The target is the ribonuclease VapC from an Armatimonadota bacterium.

Target sequence: MSQNEFILDSYAMLVFLQKEPGYGRVEALLKRAMSGEVKLHISAINMAEVQYYVIRRGRDAAKILAALEALPFRVESADSYIPAAVELKAKYGIPLPDCFAAAVAQDLKCPLVTGDREFRKLGEAVTVEWLR

Starting nanobody, numbered sequentially along its chain: QVQLVESGGGLVRPGGSLRLSCAASGSTSGILVMGWYRQAPGKQRELVARINFNGRTGYADSVKGRFTISRDNAKNAVYLQMNSLKPEDTAVYYCNALPLEGSLYEYWGQGTQVTVSS

In silico complex, binder last:
């Protein structure tokens, strides 16, 4: 079955920005999103993590932040996902930012693209596309 | 992989107008940010205007209200309309692009001279 919607978390975006193993898959998804072939989602919480990483690096932060803003993401509001994220935190004990990514993936019923091993704790609660 | 070619520079009197064009060629899935920088003799290169793929713009304070940046995503082209030109706008103007390819690798054009003089 063809999949045309994906959730990315901060792990996936940092893999792309740092050219770590798995970056080619993230690049391919971004290219397909630029062409309108797929829809990409990211929680506002996870986007904040990416932006913090970029600002902390210091150099060329303004250019990279402008590029991130131009990427064709649907940035999912944190407010609407608080109840779901808290339930996931209480049940599985993974970090709260990861719970927001999982909550979006559950709501939209589409794969979460990541390599963050914390998501293994969710089992079948979320479909994960692993970047490794 | 991305090549940038500027055009439209030249000599103009104070108060005049010029329109700079820059076309990107080569293989690209999309250019996330395009812009114009300038460098006067003995000075550092400075941002003039920037435009994102989604149309959002940014301008240096020194050109706000006088310059307008626009882009044509289908042609991978960026334009700078420069009105009310002043002698201090004299510089080499460089096209800049930040494509998705290569984890946001930055590309520069060769530059086009703009001279504002009576």
């Amino acid at each position: 079955m063809s999949q045309n919607e994906f959730i990315l978390d901060s792990y996936a975006m940092l893999v792309f920005l740092q050219k770590e193993p798995g970056y080619g898959r993230v690049e391919a998804l971004l290219k397909r999103a630029m062409s309108g072939e797929v829809k990409l989602h990211i929680s506002a919480i996870n986007m904040a993590e990416v932006q913090y990483y970029v600002i902390r690096r210091g150099r060329d932060a303004a250019k990279i932040l402008a590029a991130l803003e131009a990427l064709p993401f649907r940035v999912e509001s944190a407010d609407s996902y608080i109840p779901a994220a808290v339930e996931l935190k209480a049940k599985y004990g993974i970090p709260l930012p990861d719970c927001f990514a999982a909550a979006v993936a559950q709501d939209l019923k589409c794969p979460l693209v990541t390599g963050d091993r914390e998501f293994r704790k969710l089992g079948e609660a979320v479909t994960v596309e692993w970047l490794r | 992989q991305v090549q940038l070619v500027e055009s439209g520079g030249g000599l103009v009197r104070p108060g005049g107008s010029l329109r700079l064009s820059c076309a990107a060629s080569g293989s690209t899935s999309g250019i996330l940010v395009m812009g114009w920088y300038r460098q006067a003799p003995g000075k550092q290169r400075e941002l003039v205007a920037r435009i994102n793929f989604n149309g959002r713009t940014g301008y240096a304070d020194s050109v706000k209200g006088r310059f307008t940046i626009s882009r044509d995503n289908a042609k991978n082209a960026v334009y700078l309309q420069m009105n009310s030109l002043k002698p201090e706008d004299t510089a080499v103007y460089y096209c800049n692009a930040l494509p998705l390819e290569g984890s946001l690798y930055e590309y520069w054009g060769q530059g086009t001279q703009v001279t504002v003089s009576s």

All structures and outcomes here are computed predictions, and none has been checked by experiment.

## Mutant 1: F53M and L98E

With F53M in CDR2 and L98E in CDR3, predicted affinity falls sharply. In the starting design, which remains the template, Phe53 rests against the target's Met34, and Leu98 grazes its Lys63 and Ala67. The mutant cannot be placed reliably. Partly burying a glutamate may be costly, but either substitution could be responsible.

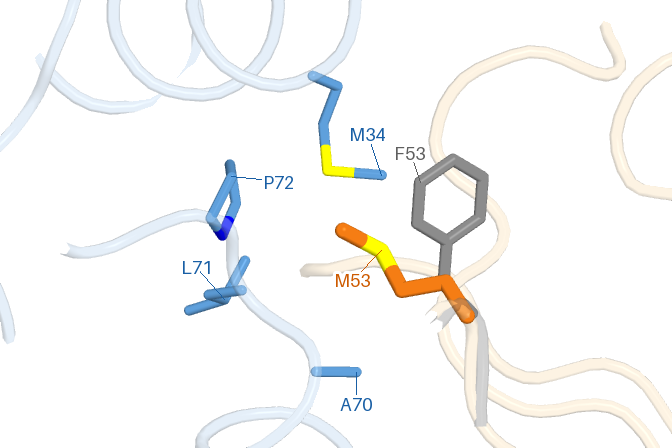
F53M laid onto the template's pose near target Met34, Ala70 and Leu71, with the old side chain gray, the new one orange and target residues blue. Dashes in these pictures mark polar contacts in a single prediction; the text goes by what most predictions agree on, which may be fewer bonds.

## Mutant 2: E101W

E101W in CDR3 scores far below the template. Glu101 only brushes the target's Glu27, and the mutant has no dependable binding geometry, so the contacts do not explain the loss.

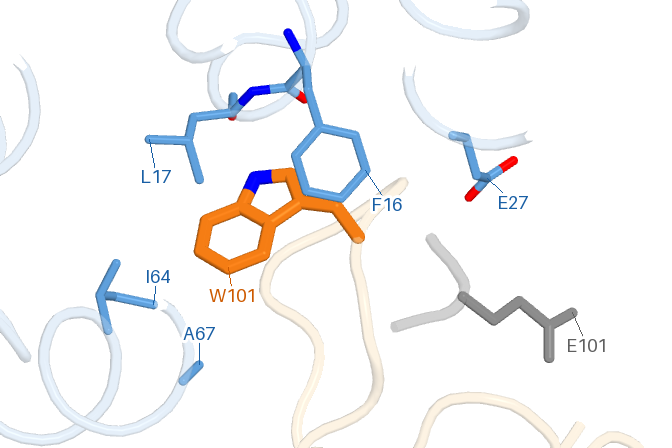
E101W overlaid on the template's pose, with target Phe16, Leu17 and Glu27.

## Mutant 3: L104Q

Predicted affinity is lower with L104Q in CDR3. Leu104 lies against the target's Phe16 and Ile64. The mutant's placement is uncertain, but a polar amide probably suits these hydrophobic side chains poorly.

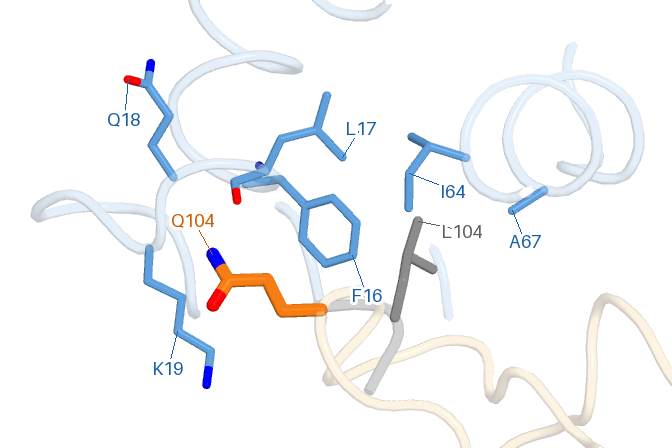
L104Q superimposed on the template's pose, near target Phe16, Leu17 and Ile64.

## Mutant 4: L100I

L100I in CDR3 raises predicted affinity, and this mutant becomes the template. Leu100 touches the target's Phe16, Leu30 and Lys31; isoleucine keeps the latter two and trades Phe16 for Met34. It is similarly hydrophobic but branches closer to the backbone, which may fit this helix face better.

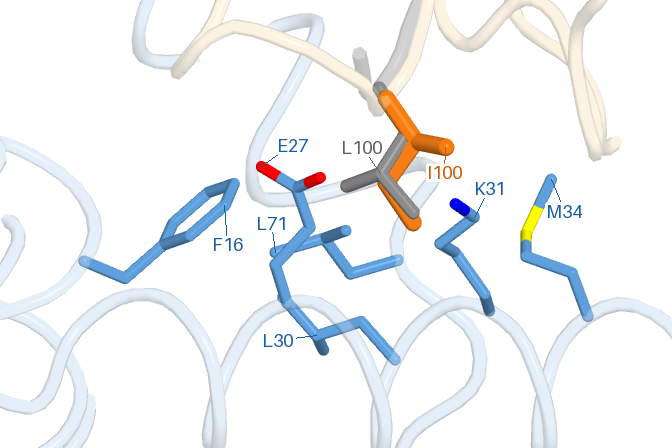
L100I among target Phe16, Leu30, Lys31 and Met34.

## Mutant 5: I100F

By the model, I100F is much less likely to bind. Ile100's fit against target Leu30, Lys31 and Met34 gives way to an uncertain arrangement. Both side chains are hydrophobic, so the ring's size or shape is the likely problem.

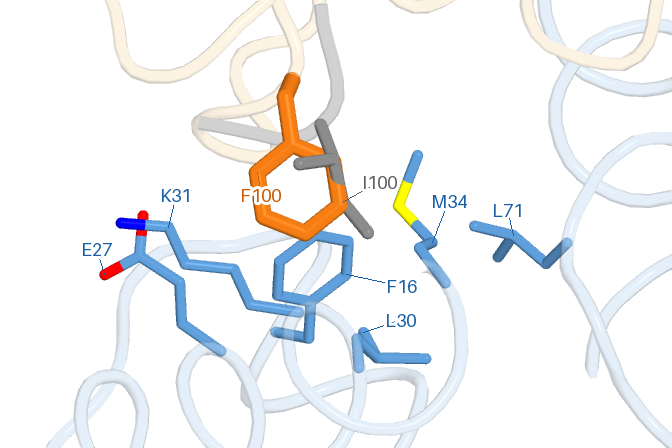
I100F beside target Leu30, Lys31 and Met34.

## Mutant 6: S29T and L104Y

Combining S29T in CDR1 with L104Y lowers predicted affinity greatly. In this template, Ser29 meets target Lys31, while Leu104 sits against target Leu17, Ile64 and Ala67. No trustworthy complex emerges for the mutant. Tyrosine may be too large or polar for that patch, though its effect cannot be separated from that of S29T.

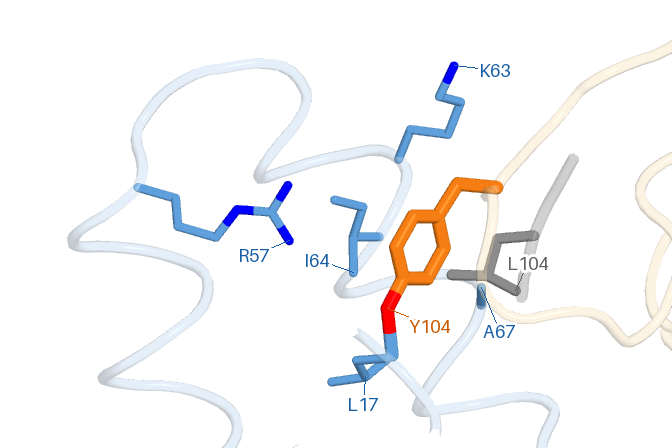
L104Y with target Leu17, Ile64 and Ala67.

## Mutant 7: G30I and V33P

The CDR1 pair G30I and V33P scores far below the template. Gly30 skims the target's Met34, and Val33 covers its Ala66 and Ala67; the mutant's contacts are unresolved. Losing glycine's flexibility or imposing proline's rigid backbone could each distort the loop.

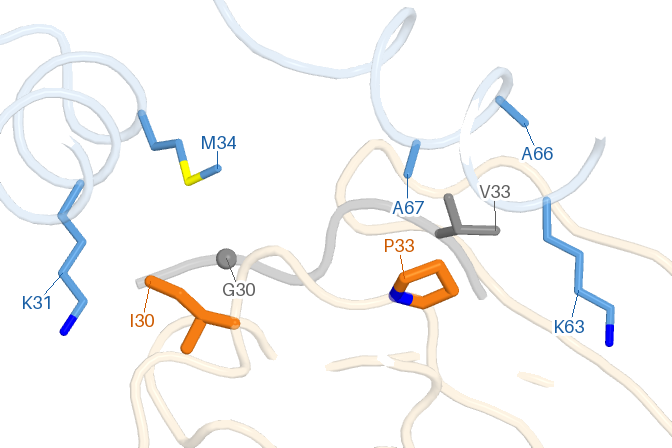
G30I and V33P near target Met34, Ala66 and Ala67.

## Mutant 8: L32Y and N52K

Predicted affinity drops steeply with L32Y in CDR1 and N52K in CDR2. Leu32 nestles among target Met34, Ala70 and Leu71, and Asn52 also touches Ala70. The model cannot settle on a pose for the mutant. Either larger side chain might crowd this closely fitted surface.

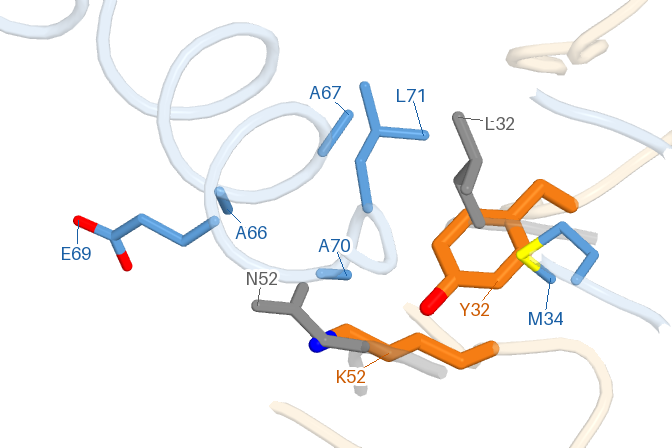
L32Y and N52K facing target Met34, Ala70 and Leu71.

## Mutant 9: L104Q with Ile100 in place

L104Q, now made in the Ile100 template, gives far lower predicted affinity. Leucine's contacts with target Leu17, Ile64 and Ala67 have no reliable counterpart in the mutant. A loss in both backgrounds strengthens the inference that this position needs a nonpolar side chain.

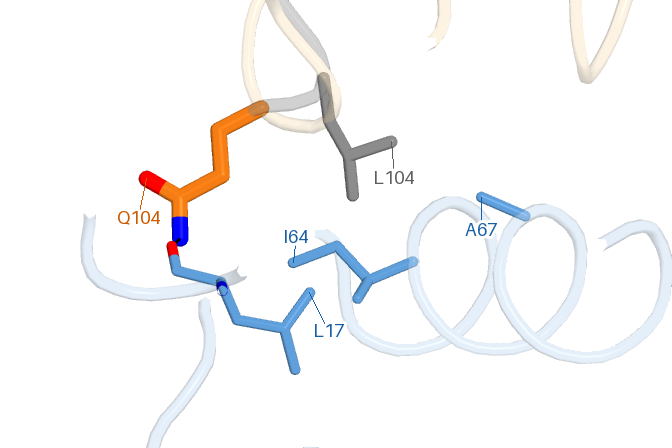
L104Q beside target Leu17, Ile64 and Ala67.

## Mutant 10: G102R

G102R in CDR3 scores above the template and is carried forward. The backbone hydrogen bond from this position to target Glu27 survives, while the binder's Leu104 loses touch with target Ala67. Arginine's positive charge may complement Glu27, but no salt bridge appears, so the contacts leave the gain unexplained.

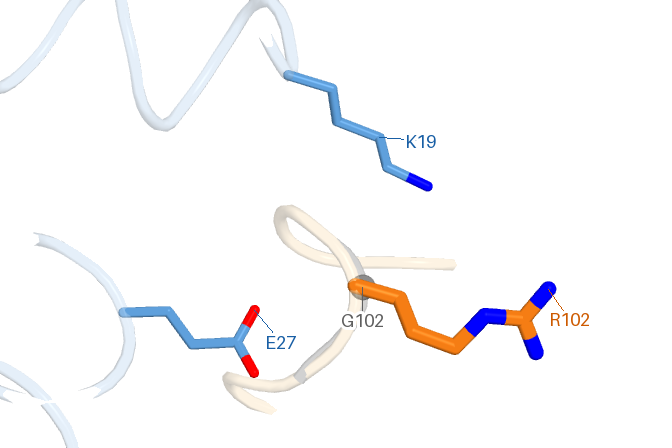
G102R with target Lys19 and Glu27.

## Mutant 11: G30N

G30N makes binding much less likely, by the model. Gly30 lightly touches target Met34, whereas Asn30 leans on target Lys31. The binder's Arg50 and Ile100 gain contacts with target Ala66 and Phe16, respectively. However, Ser29 leaves target Lys31, Val33 leaves target Ala66, and framework Tyr37 loses its hydrogen bond to target Lys63. Replacing this glycine seems to shift how the whole binder sits.

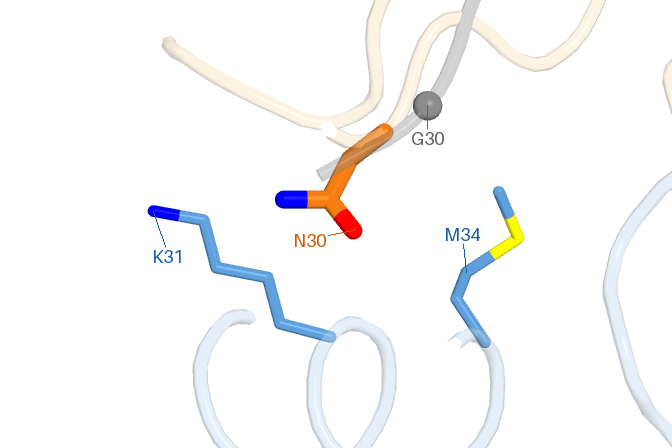
G30N next to target Lys31 and Met34.

## Mutant 12: F53Q and S103G

Predicted affinity rises with F53Q in CDR2 and S103G in CDR3, and both enter the template. Where Phe53 rested on target Met34, Gln53 only grazes Met34 and Ala70. Ser103 hydrogen-bonded to the target's Phe16 backbone and lay against its Lys19; Gly103 makes only glancing contacts there. Meanwhile, the binder's Asn52 gains a hydrogen bond to the backbone of target Ala66. Giving up local contacts may let the loops settle better, though neither substitution can be credited alone.

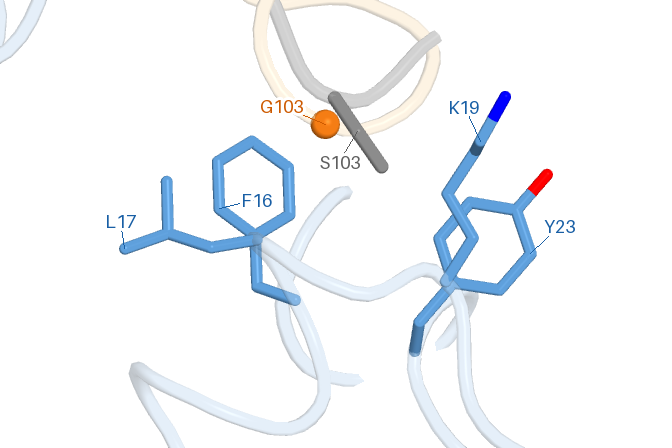
S103G near target Phe16, Leu17, Lys19 and Tyr23.

## Mutant 13: L32T

L32T scores below the template. Leu32 spans target Met34, Ala67, Ala70 and Leu71, but the shorter, more polar threonine reaches only Ala67. The binder's Ser29 and Glu101 also lose hold of target Lys31, breaking Glu101's salt bridge. Leucine's reach across this hydrophobic patch probably helps anchor the binder.

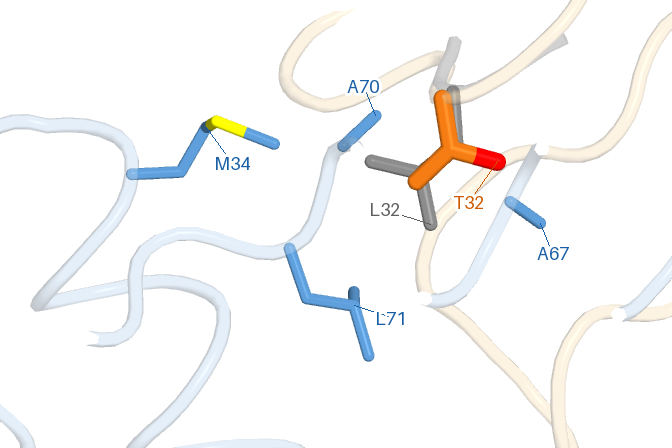
L32T among target Met34, Ala67, Ala70 and Leu71.

## Mutant 14: L32E and N54W

With L32E in CDR1 and N54W in CDR2, predicted affinity is far lower. The pair removes Leu32's hydrophobic contacts and also Asn54, which touches target Ala70 and hydrogen-bonds to the backbone of target Glu69. The resulting pose is unreliable. A charge in the nonpolar patch is a plausible cause, but the bulky tryptophan may contribute.

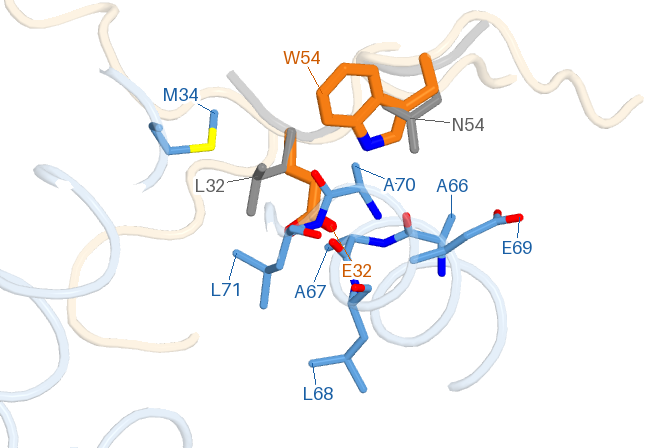
L32E and N54W laid onto the template's pose, with target Met34, Glu69, Ala70 and Leu71.

## Mutant 15: R56S and I100R

R56S in CDR2 together with I100R scores far below the template. Arg56 forms a salt bridge with target Glu69, and Ile100 now contacts target Leu30, Lys31, Met34 and Leu71. The mutant finds no convincing placement. Serine cannot keep the salt bridge, and Arg100 would bring a long, charged side chain into a largely hydrophobic site; either could account for the drop.

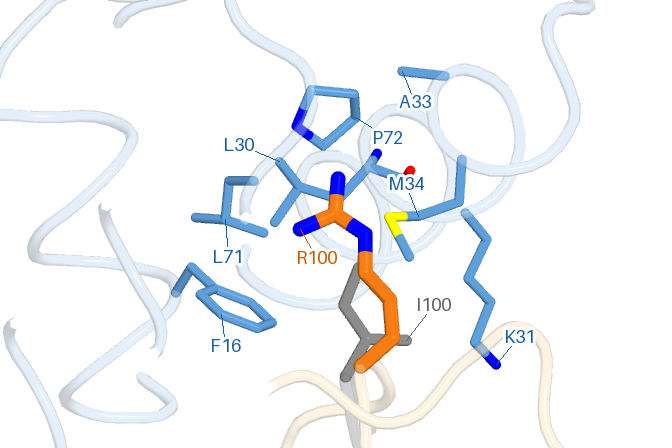
I100R overlaid on the template's pose, near target Leu30, Lys31, Met34 and Leu71.

## Mutant 16: R50Y and I100V

Predicted affinity is higher with R50Y in CDR2 and I100V, and both are kept. Tyr50 retains arginine's contacts with target Ala62 and Lys63 and adds Ala66. Val100 keeps target Leu30 and Met34 but gives up Lys31 and Leu71. Elsewhere, the binder's Val33 gains target Lys63, framework Tyr37 and Leu47 reach target Asp60, and Ser29 and Glu101 lose their packing against target Lys31. Removing a positive charge beside Lys63 may help, and valine preserves isoleucine's branching near the backbone, but their separate effects are unknown.

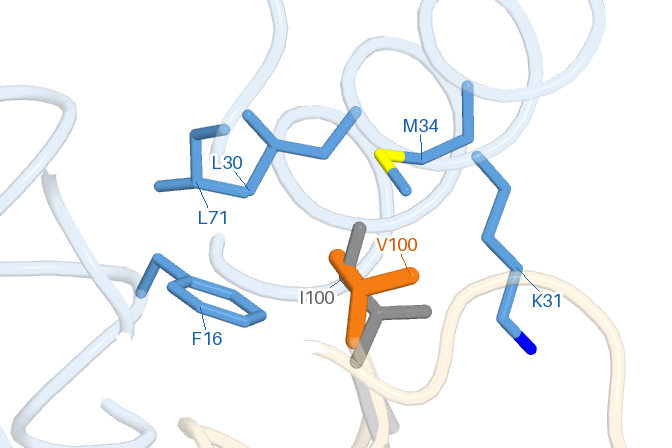
I100V with target Leu30, Lys31, Met34 and Leu71.

## What the predictions favor

Mutant 16 is the best design overall, with predicted affinity far above that of the starting nanobody. It carries R50Y, F53Q, L100V, G102R and S103G.

Final sequence: QVQLVESGGGLVRPGGSLRLSCAASGSTSGILVMGWYRQAPGKQRELVAYINQNGRTGYADSVKGRFTISRDNAKNAVYLQMNSLKPEDTAVYYCNALPVERGLYEYWGQGTQVTVSS

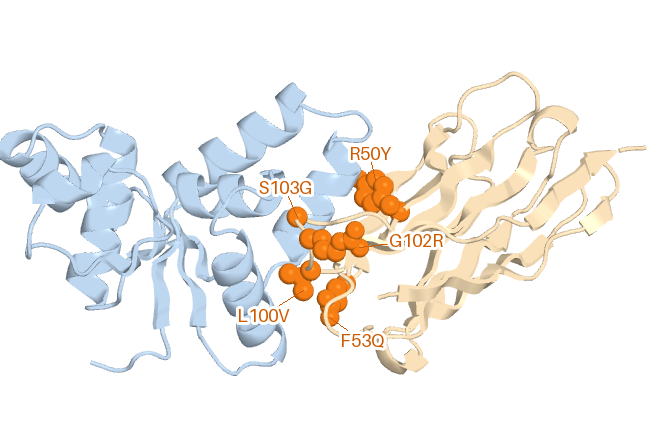
The final complex, with the target pale blue, the binder pale orange and side chains that differ from the start as orange spheres.

The predictions favor modest aliphatic side chains against this target's hydrophobic helix faces. The binder's Leu32 covers target Met34, Ala67, Ala70 and Leu71, with Val33 alongside. Position 100 appears to suit isoleucine or valine against target Leu30 and Met34, and position 104 suits leucine against target Phe16 and Leu17.

Polar contacts surround this core. The binder's Arg56, Glu101 and Glu106 form salt bridges with target Glu69, Lys31 and Lys63, respectively. Hydrogen bonds link its Tyr37 to target Asp60 and Lys63, Asn52 to target Ala66 and Glu69, and the backbone of residue 102 to target Glu27. Arginine is preferred to glycine at 102, whereas Tyr50, Gln53, Val100 and Gly103 are supported only as members of pairs.

The predictions argue against threonine at binder position 32, glutamine at 104, phenylalanine at 100, tryptophan at 101 and replacing Gly30. Less directly, the paired substitutions warn against placing a charge at 32 or 100, or a proline at 33.